# Shaping a nanobody against a polymerase nucleotidyl transferase domain

A site that mixes exposed aromatic rings with charged side chains poses two problems at once: a binder must cover the rings while leaving each charge a partner or access to water. The target here, a polymerase nucleotidyl transferase domain-containing protein from unclassified Planctomycetota, presents such a site. All structures and binding outcomes below are computed predictions, not measurements.

Target sequence: MRELHAWAAELRKRRPEVQKVGLFGSYATDTYGPRSDADLLIILRASDKPFRDRIPEFLPAGLSVPCDVFPYTTDEIESLQRDGSPWIKHILKEVLWL

Starting nanobody: QVQLQESGGGLVQAGGSLRLSCAASGTISSYPAMGWYRQAPGKQREWVAGILRGGYGFYADFVKGRFTISRDNAKNTVFLQMNSLKPEDTAVYYCNRAPPGGVDEDDPWGKGTQVTVSS

Predicted structure:
């Protein structure tokens, strides 16, 4: 947990487009096992890349746990919320902001 | 570049069960999440369930514990176990990657698998 907070703080300093970083999935609901990934929601102010191409830019290196990242722009999040997406509703309900 | 093959649909009586499978090939296994969607005639495609690479599942509210999503990462296969089926579950079911809002809408959908639930 402290490791993820430190990483998120440094990411916001290093990458000004990063607005917020959150933890969701098994780590946020305390249902993780020894091989579980930490699932990271990253809110970007903007991006000129498709979602798939953002992933390598934001994957943590050197952390003690494997991570997956979900780097969405604020416009994408707002559009999903506006459309009533159950996917984004579930993620935002459980997310722990770092 | 991505091939998605849905299977396991069929005709079943209300209260029955079906297990859907989705075989994925190509680069789709690099996505951190997969999902099931469905589309009934005259309606928009709607999200049913999603699953993270680690096996954590999310479900639409209408599922209410009746469906279970799972995956076999070694075989690049995603499953949807559907129990207590209702006539309103009748639809073509599709799988795809599940990053909402960032999904490339130009990605081809598979043919889907028809689920028909009779009363």
């Amino acid at each position: 947990m402290r490791e993820l907070h430190a990483w998120a703080a440094e990411l916001r300093k290093r990458r000004p487009e990063v607005q917020k970083v959150g933890l969701f999935g098994s780590y946020a609901t305390d249902t993780y096992g020894p091989r579980s990934d930490a699932d990271l929601l990253i809110i970007l102010r903007a991006s000129d890349k498709p979602f798939r191409d953002r992933i390598p830019e934001f994957l943590p290196a050197g952390l003690s746990v494997p991570c997956d990242v979900f780097p969405y722009t604020t416009d994408e999040i707002e559009s999903l919320q506006r459309d009533g997406s159950p996917w984004i509703k579930h993620i935002l309900k459980e997310v722990l902001w770092l | 570049q991505v091939q998605l093959q849905e299977s396991g649909g069929g005709l079943v009586q209300a209260g029955g069960s079906l297990r859907l499978s989705c075989a994925a090939s190509g680069t789709i296994s690099s996505y951190p999440a997969m999902g099931w969607y469905r589309q009934a005639p005259g309606k928009q495609r709607e999200w049913v369930a999603g699953i993270l690479r680690g096996g954590y599942g999310f479900y639409a509210d209408f599922v209410k514990g009746r469906f279970t999503i799972s995956r076999d990462n070694a075989k690049n296969t995603v499953f949807l176990q559907m129990n207590s089926l209702k006539p309103e579950d009748t639809a073509v079911y599709y799988c795809n990657r599940a990053p909402p809002g960032g999904v490339d809408e130009d990605d081809p959908w598979g043919k889907g698998t028809q689920v028909t639930v009779s009363s």

Residues are numbered sequentially along each chain, not by an antibody scheme. At the start, the binder's first loop, CDR1, meets target R52, I55, D68, F70 and W87. CDR2 stretches from target D39 and D68 to H90 and E94, and CDR3 covers target F51, Y72 and W87. The framework adds contacts with target P86, W87 and K89. This design is the first running best.

Trial 1. S30L/G101L places leucines at a CDR1 serine with no lasting target contact and a CDR3 glycine that grazes target Y72 and L80. As a result, predicted affinity is neither appreciably gained nor lost, and the starting design stays. Binder L101 rests against both target residues, L30 finds no partner, and Y31 leaves target R52. The added packing may merely offset what is lost.

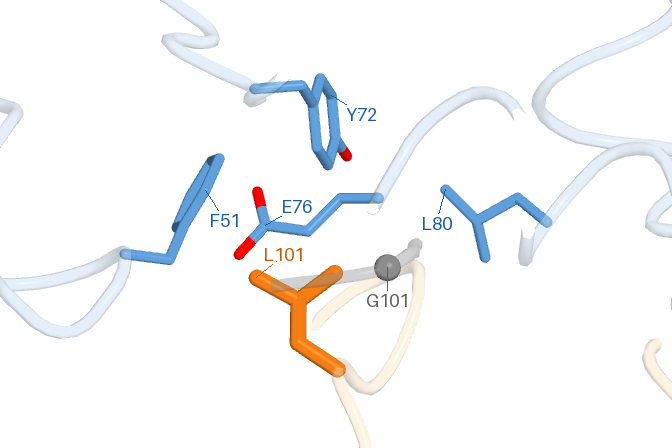
G101L beside target F51, Y72, E76 and L80, with the old residue gray, the new one orange and the target's residues blue. Each close-up shows one of several predicted models, with close polar atoms joined by dashes; the discussion ignores those that don't recur across predictions.

Trial 2. L52V/F58I shrinks two CDR2 side chains: L52 lies against target F24, D39 and F70, and F58 against target F24, H90 and I91. Where these substitutions are made, predicted affinity climbs, and both enter the running best. Neither new residue reaches target F24, but their other contacts persist, and binder I58 and P99 now meet target W87. The smaller, branched side chains may let the binder settle around this tryptophan.

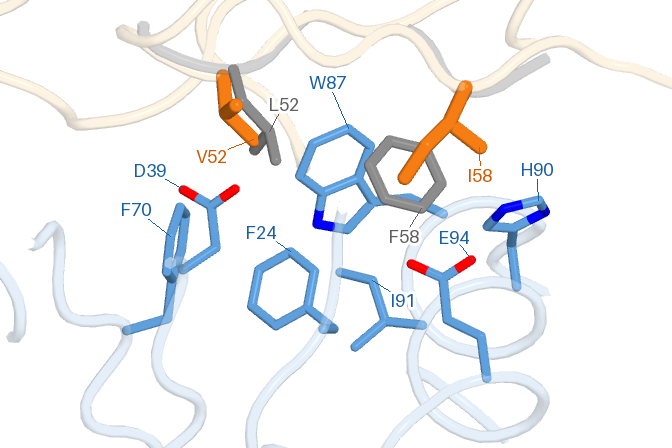
L52V/F58I among target F24, D39, F70, W87, H90 and I91.

Trial 3. S30G/A98G removes two small side chains, of which only A98, against target W87, has a steady partner. Once the glycines are introduced, the nanobody becomes a far tighter binder in the prediction, and both are carried forward. Binder G30 only brushes target I55, and G98 has no stable contact, so contacts do not explain the gain. Glycine permits unusual backbone angles, which might help either loop fit.

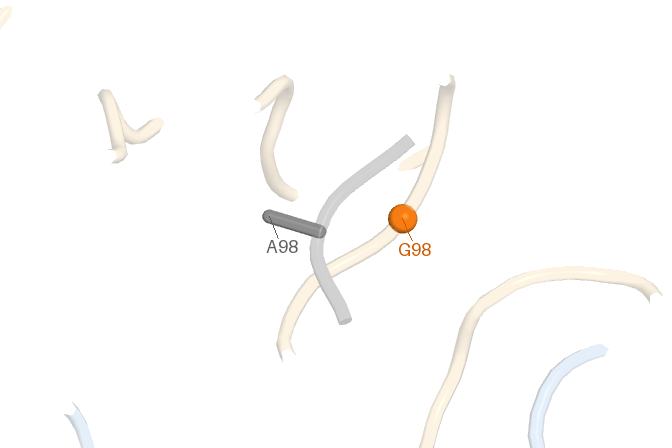
A98G, with the old binder laid onto the new pose and no target residue near enough to draw.

Trial 4. Y31L/G50F/Y56E/G102M replaces two tyrosines and two glycines. Binder Y31 hydrogen-bonds to target R52, while Y56 covers target G25 and S26 and hydrogen-bonds to H90 and E94. Binder G50 and G102 skim target W87 and F51, respectively. In this model, the set appears to leave the binder far worse at binding, and it is discarded. No reliable pose emerges. Plausibly, glutamate repels target E94, or phenylalanine crowds W87.

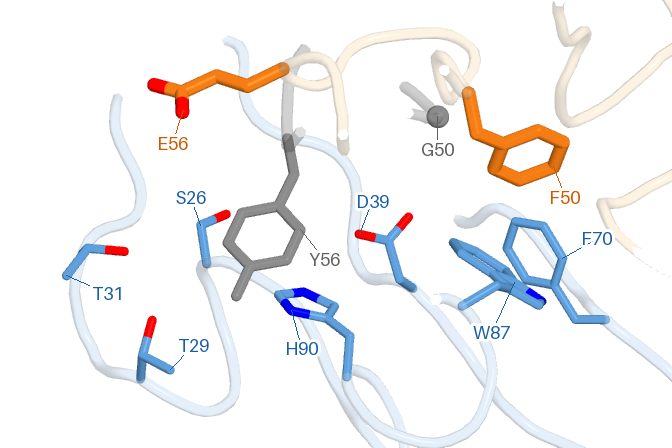
Y56E/G50F with target S26, T29, F70, W87 and H90.

Trial 5. Y31I/V52L/G57A/G102T alters the tyrosine bonded to target R52, the valine on target D39 and F70, a glycine without a partner, and another near target F51. With these substitutions, the predicted hold loosens greatly, and the running best stands. Binder L52 regains target F24 and adds W87, and T102 meets target F51 and Y72. However, I31 lacks a partner and I58 loses target I91, suggesting that added bulk shifts CDR2.

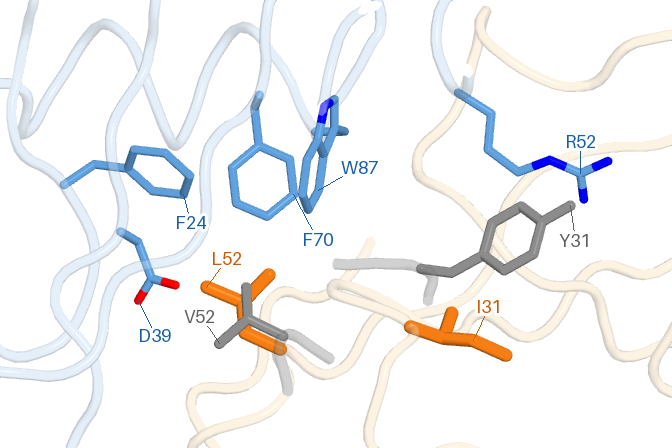
V52L/Y31I with target F24, D39, R52, F70 and W87.

Trial 6. R53Y/I58L exchanges an arginine salt-bridged to target D68 and an isoleucine seated on target W87, H90 and I91. As a result, much predicted affinity is lost, and neither is kept. Binder Y53 only grazes target D37 and D68, while both the packing of position 58 on target H90 and the hydrogen bond from Y56 to that histidine disappear. Removing a positive charge beside two aspartates is a likely cost, though the leucine may contribute.

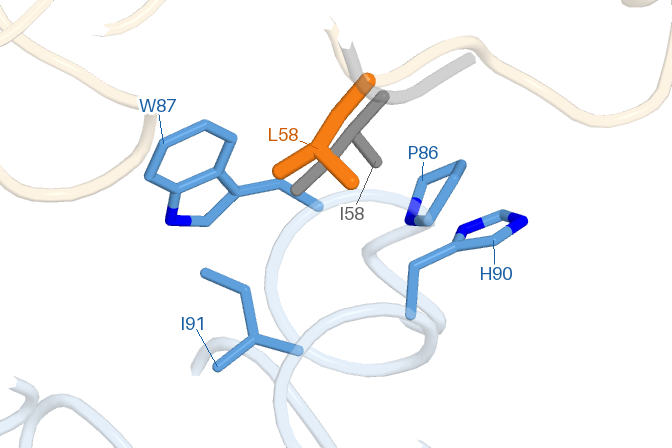
I58L beside target P86, W87, H90 and I91.

Trial 7. Y31A/G50I/Y56R/G101L replaces the tyrosines bonded to target R52 and to H90 and E94, along with glycines lying near target W87 and near F51, Y72 and L80. Where this set is made, computed affinity falls steeply, and the running best is unchanged. The binder cannot be placed with confidence. Since G101L is tolerated in trial 1, suspicion falls on the other three positions, all also altered in trial 4.

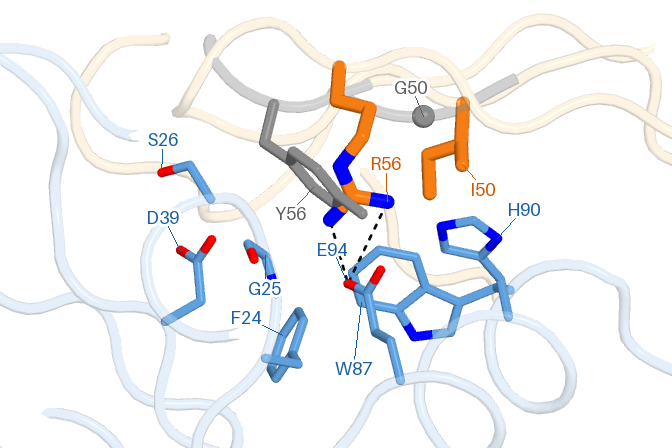
Y56R/G50I with target G25, S26, W87, H90 and E94.

Trial 8. A33T/G57A enlarges a CDR1 alanine resting on target F70 and a CDR2 glycine with no regular partner. Once the pair is introduced, the nanobody is predicted to be a much weaker binder, and the pair is dropped. Binder T33 keeps target F70 and adds W87, while Y31 loses its hydrogen bond to target R52. These modest shifts hardly explain the result. G57A, shared with trial 5, might strain the CDR2 backbone.

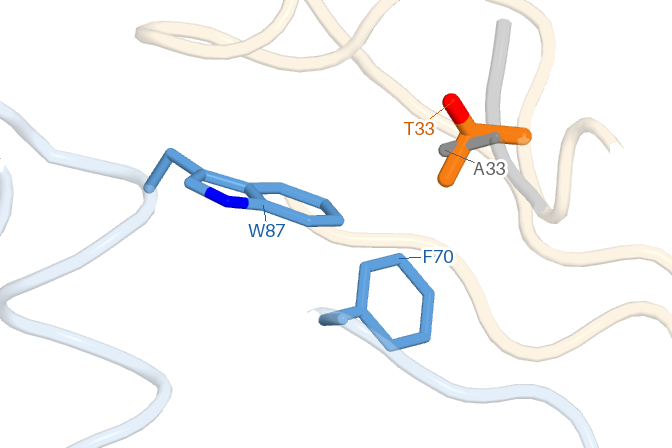
A33T beside target F70 and W87.

Trial 9. P32L/D104Y changes a CDR1 proline lying on target I55, D68 and F70, and a CDR3 aspartate salt-bridged to target R52. In this model, the pair appears to leave the binder much worse at binding, and it is not retained. Binder L32 adds target F51, and Y104 leans on target R52, which Y31 no longer touches. The extra nonpolar contact apparently cannot repay the lost salt bridge and hydrogen bond.

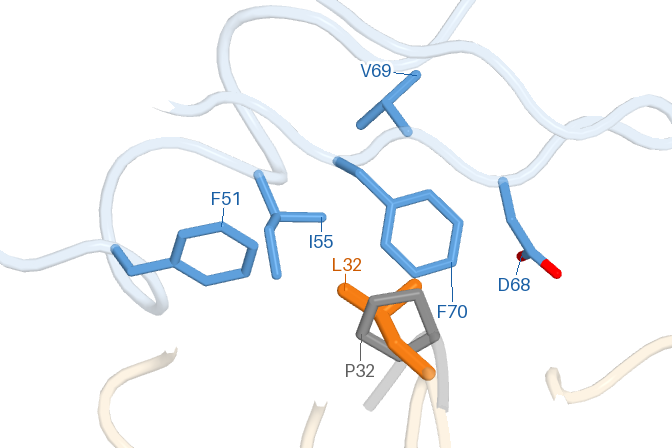
P32L with target F51, I55, D68 and F70.

Trial 10. G50L/I58L puts leucines in place of the glycine that skims target W87 and the isoleucine on target W87, H90 and I91. With both, the modelled hold loosens sharply, and the running best stays. Binder L50 presses on target W87, and L58 trades target I91 for F24. Binder Y56 loses its bond to target H90 and its packing on E94. Filling the space beside the tryptophan may displace the rest of CDR2.

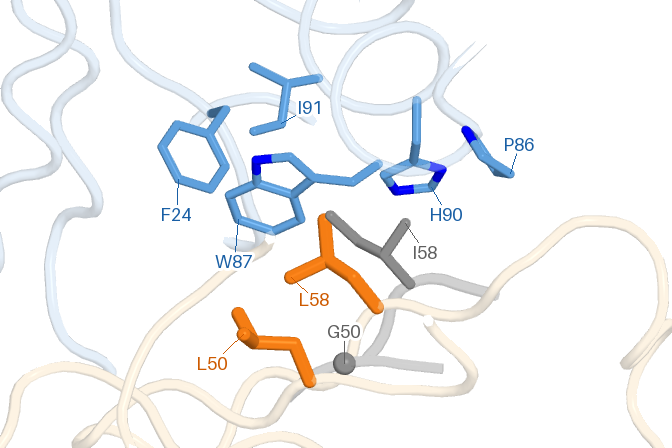
G50L/I58L among target F24, W87, H90 and I91.

Trial 11. G30M/I58H replaces the glycine brushing target I55 and, again, the isoleucine on target W87, H90 and I91. As a result, a large share of predicted affinity is lost, and the pair is set aside. Binder M30 finds no partner. H58 touches target F24 and W87 but gives up H90 and I91, and binder Y56 again loses its bond to target H90. A flat, polar ring probably fits this largely nonpolar patch less well than isoleucine.

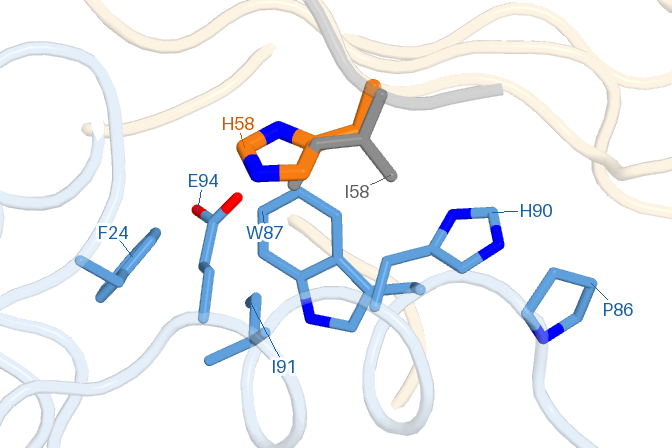
I58H among target F24, W87, H90, I91 and E94.

Trial 12. P32V/P99L exchanges two prolines, the first on target I55, D68 and F70, the second on target F51, F70 and W87. Where both are replaced, expected affinity drops steeply, and neither substitution is kept. Binder V32 misses target D68, L99 misses target F51, and Y31 leaves target R52. Proline restricts the backbone, so a change in loop shape is plausible, although the two effects cannot be separated.

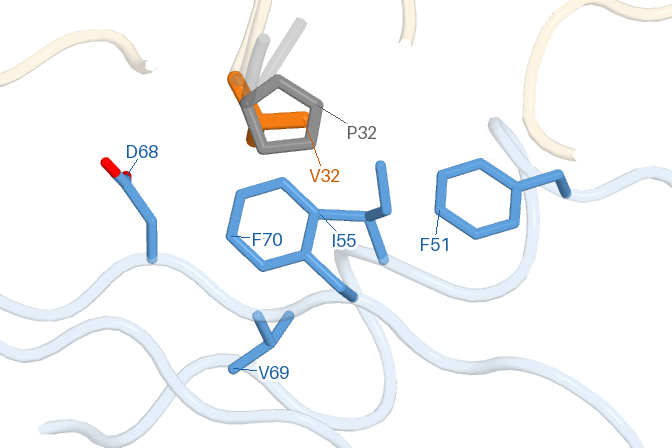
P32V with target F51, I55, D68 and F70.

Trial 13. R97Q/P100F alters CDR3, where R97 sits near the like charge of target R52, and P100 rests on target W87 with a backbone hydrogen bond to target Y72. Once the pair is introduced, the nanobody becomes a weaker binder in the prediction, and the running best stands. Binder Q97 has no steady partner, and F100 only skims target Y72 and L80, although D104 gains target P50 and F51. Losing the proline's contacts probably outweighs any relief from repulsion.

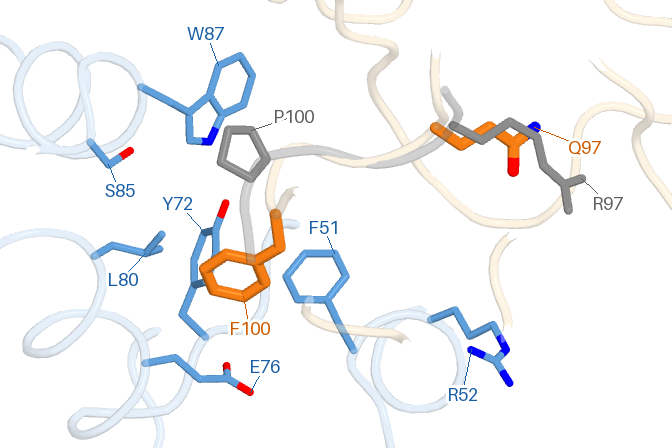
R97Q/P100F with target R52, Y72, L80 and W87.

Trial 14. P100D/G101L changes the same proline, on target Y72 and W87, and the glycine near target F51, Y72 and L80. In this model, the pair appears to leave the binder far worse at binding, and it is discarded. Binder D100 meets target L80 and hydrogen-bonds to S85, and L101 spreads over target F51, Y72, E76 and L80. Yet binder P99 loses target F51 and F70. Given trials 1 and 13, replacing the proline is the likelier cause.

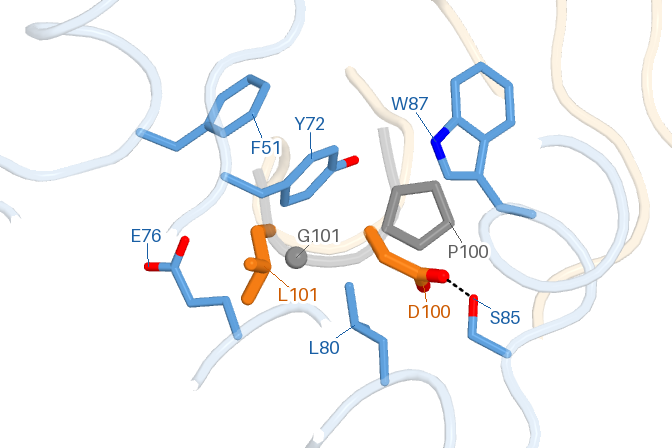
P100D/G101L with target F51, Y72, L80, S85 and W87.

Trial 15. R53K/G54K/Y56D/P99G changes the arginine paired with target D68, a glycine near target R35, S36 and D37, the tyrosine bonded to target H90 and E94, and the proline on target F51, F70 and W87. With this set, the predicted hold loosens greatly, and nothing is carried forward. The pose is too uncertain to assign contacts. An aspartate facing target E94 and a more mobile CDR3 are both possible causes.

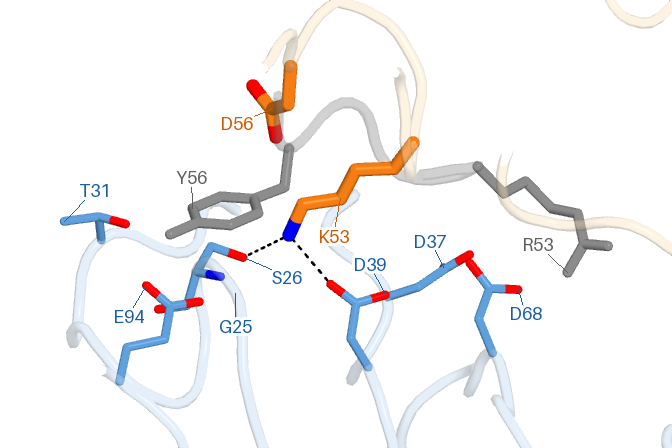
R53K/Y56D with target G25, S26, D37, D68 and E94.

Trial 16. Y31S/Y56F/I58Y/P99I replaces, in order, the binder's partners for target R52, for H90 and E94, for W87, H90 and I91, and for F51, F70 and W87. As a result, much computed affinity is lost, and the running best remains. Binder S31 has no partner, while I99 retains the proline's. F56, lacking a hydroxyl, forfeits its hydrogen bonds, and Y58 instead bonds to target E94 and the G25 backbone. These new bonds seem unable to replace the earlier arrangement.

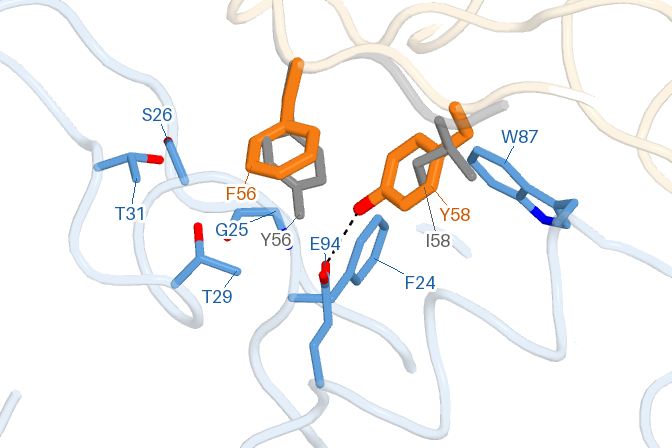
Y56F/I58Y with target F24, G25, S26, T29, W87 and E94.

Trial 17. A33P/R53N/I58G/G102N alters the alanine on target F70, the arginine paired with target D68, the isoleucine on target W87, H90 and I91, and the glycine near target F51. Where these substitutions are made, predicted affinity falls a long way, and none is kept. No dependable pose is found. Removing both a charge pair and a nonpolar anchor from CDR2 could account for this.

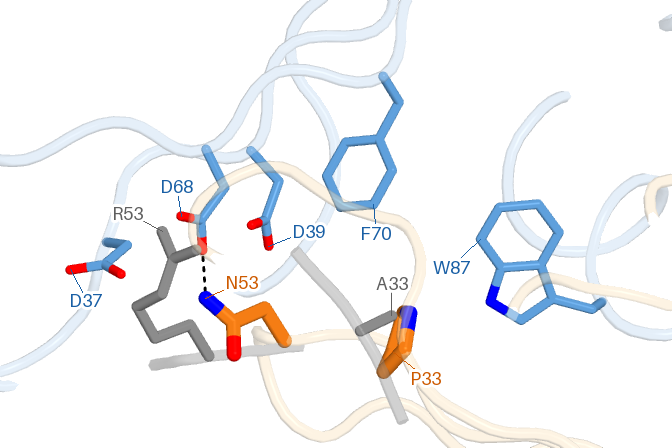
A33P/R53N with target D37, D39, D68, F70 and W87.

Trial 18. S29I/P32S/A33T/V52T changes a serine with no steady partner, the proline on target I55, D68 and F70, the alanine on target F70, and the valine on target D39 and F70. Once the set is introduced, the nanobody is predicted to be a tighter binder and becomes the running best. Binder I29 and S32 make no lasting contact, T33 rests on target W87, and T52 keeps the valine's partners. Binder R53 moves its salt bridge from target D68 to D37. Target R52 loses binder Y31 but gains packing from D104 and a salt bridge with D107. Better charge pairing may contribute, although that bridge also appears in several designs predicted to be weaker. No single substitution can take the credit, but A33T is evidently acceptable here, which adds to the suspicion of G57A in trial 8.

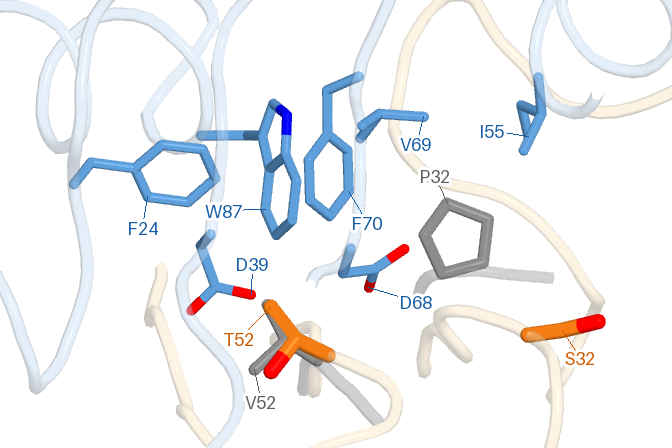
P32S/V52T with target F24, D39, I55, D68, F70 and W87.

The overall best design is that of trial 18. It carries S29I/S30G/P32S/A33T/L52T/F58I/A98G and is predicted to bind far better than the start, with a confidently modelled interface.

Final sequence: QVQLQESGGGLVQAGGSLRLSCAASGTIIGYSTMGWYRQAPGKQREWVAGITRGGYGIYADFVKGRFTISRDNAKNTVFLQMNSLKPEDTAVYYCNRGPPGGVDEDDPWGKGTQVTVSS

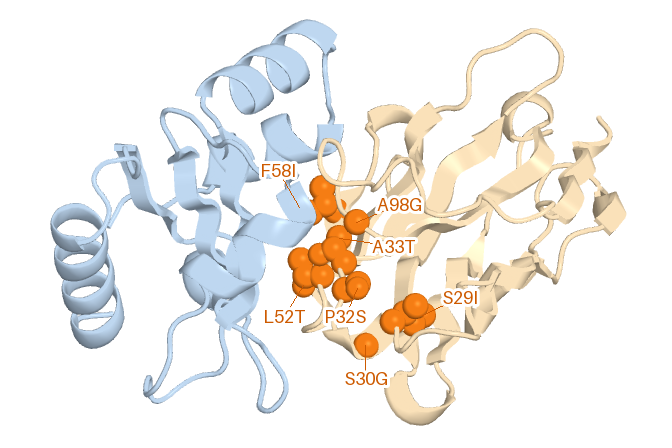
The whole final complex, with the target pale blue, the binder pale orange and the side chains that differ from the start as orange spheres.

The predictions favor a binder that surrounds target W87 with framework W47 and compact side chains: T33, I58, P99 and P100. The prolines also cover target F51 and F70 and supply a backbone hydrogen bond to Y72. In CDR2, they favor a small branched residue at 52, against target D39 and F70, and tyrosine at 56, whose hydroxyl can reach target H90 and E94. Around this core, charges are matched: binder R53 with target D37 or D68, binder D61 with target K89, and binder D104 and D107 with target R52.

Because every trial combines substitutions, the warnings are inferences. The predictions favor glycine at binder positions 30, 50, 57 and 98. They disfavor larger nonpolar residues at 32, removing the charge at 53 or 104, and replacing Y56, I58, P99 or P100. Above all, they give no reward for adding bulk simply to touch more of this target.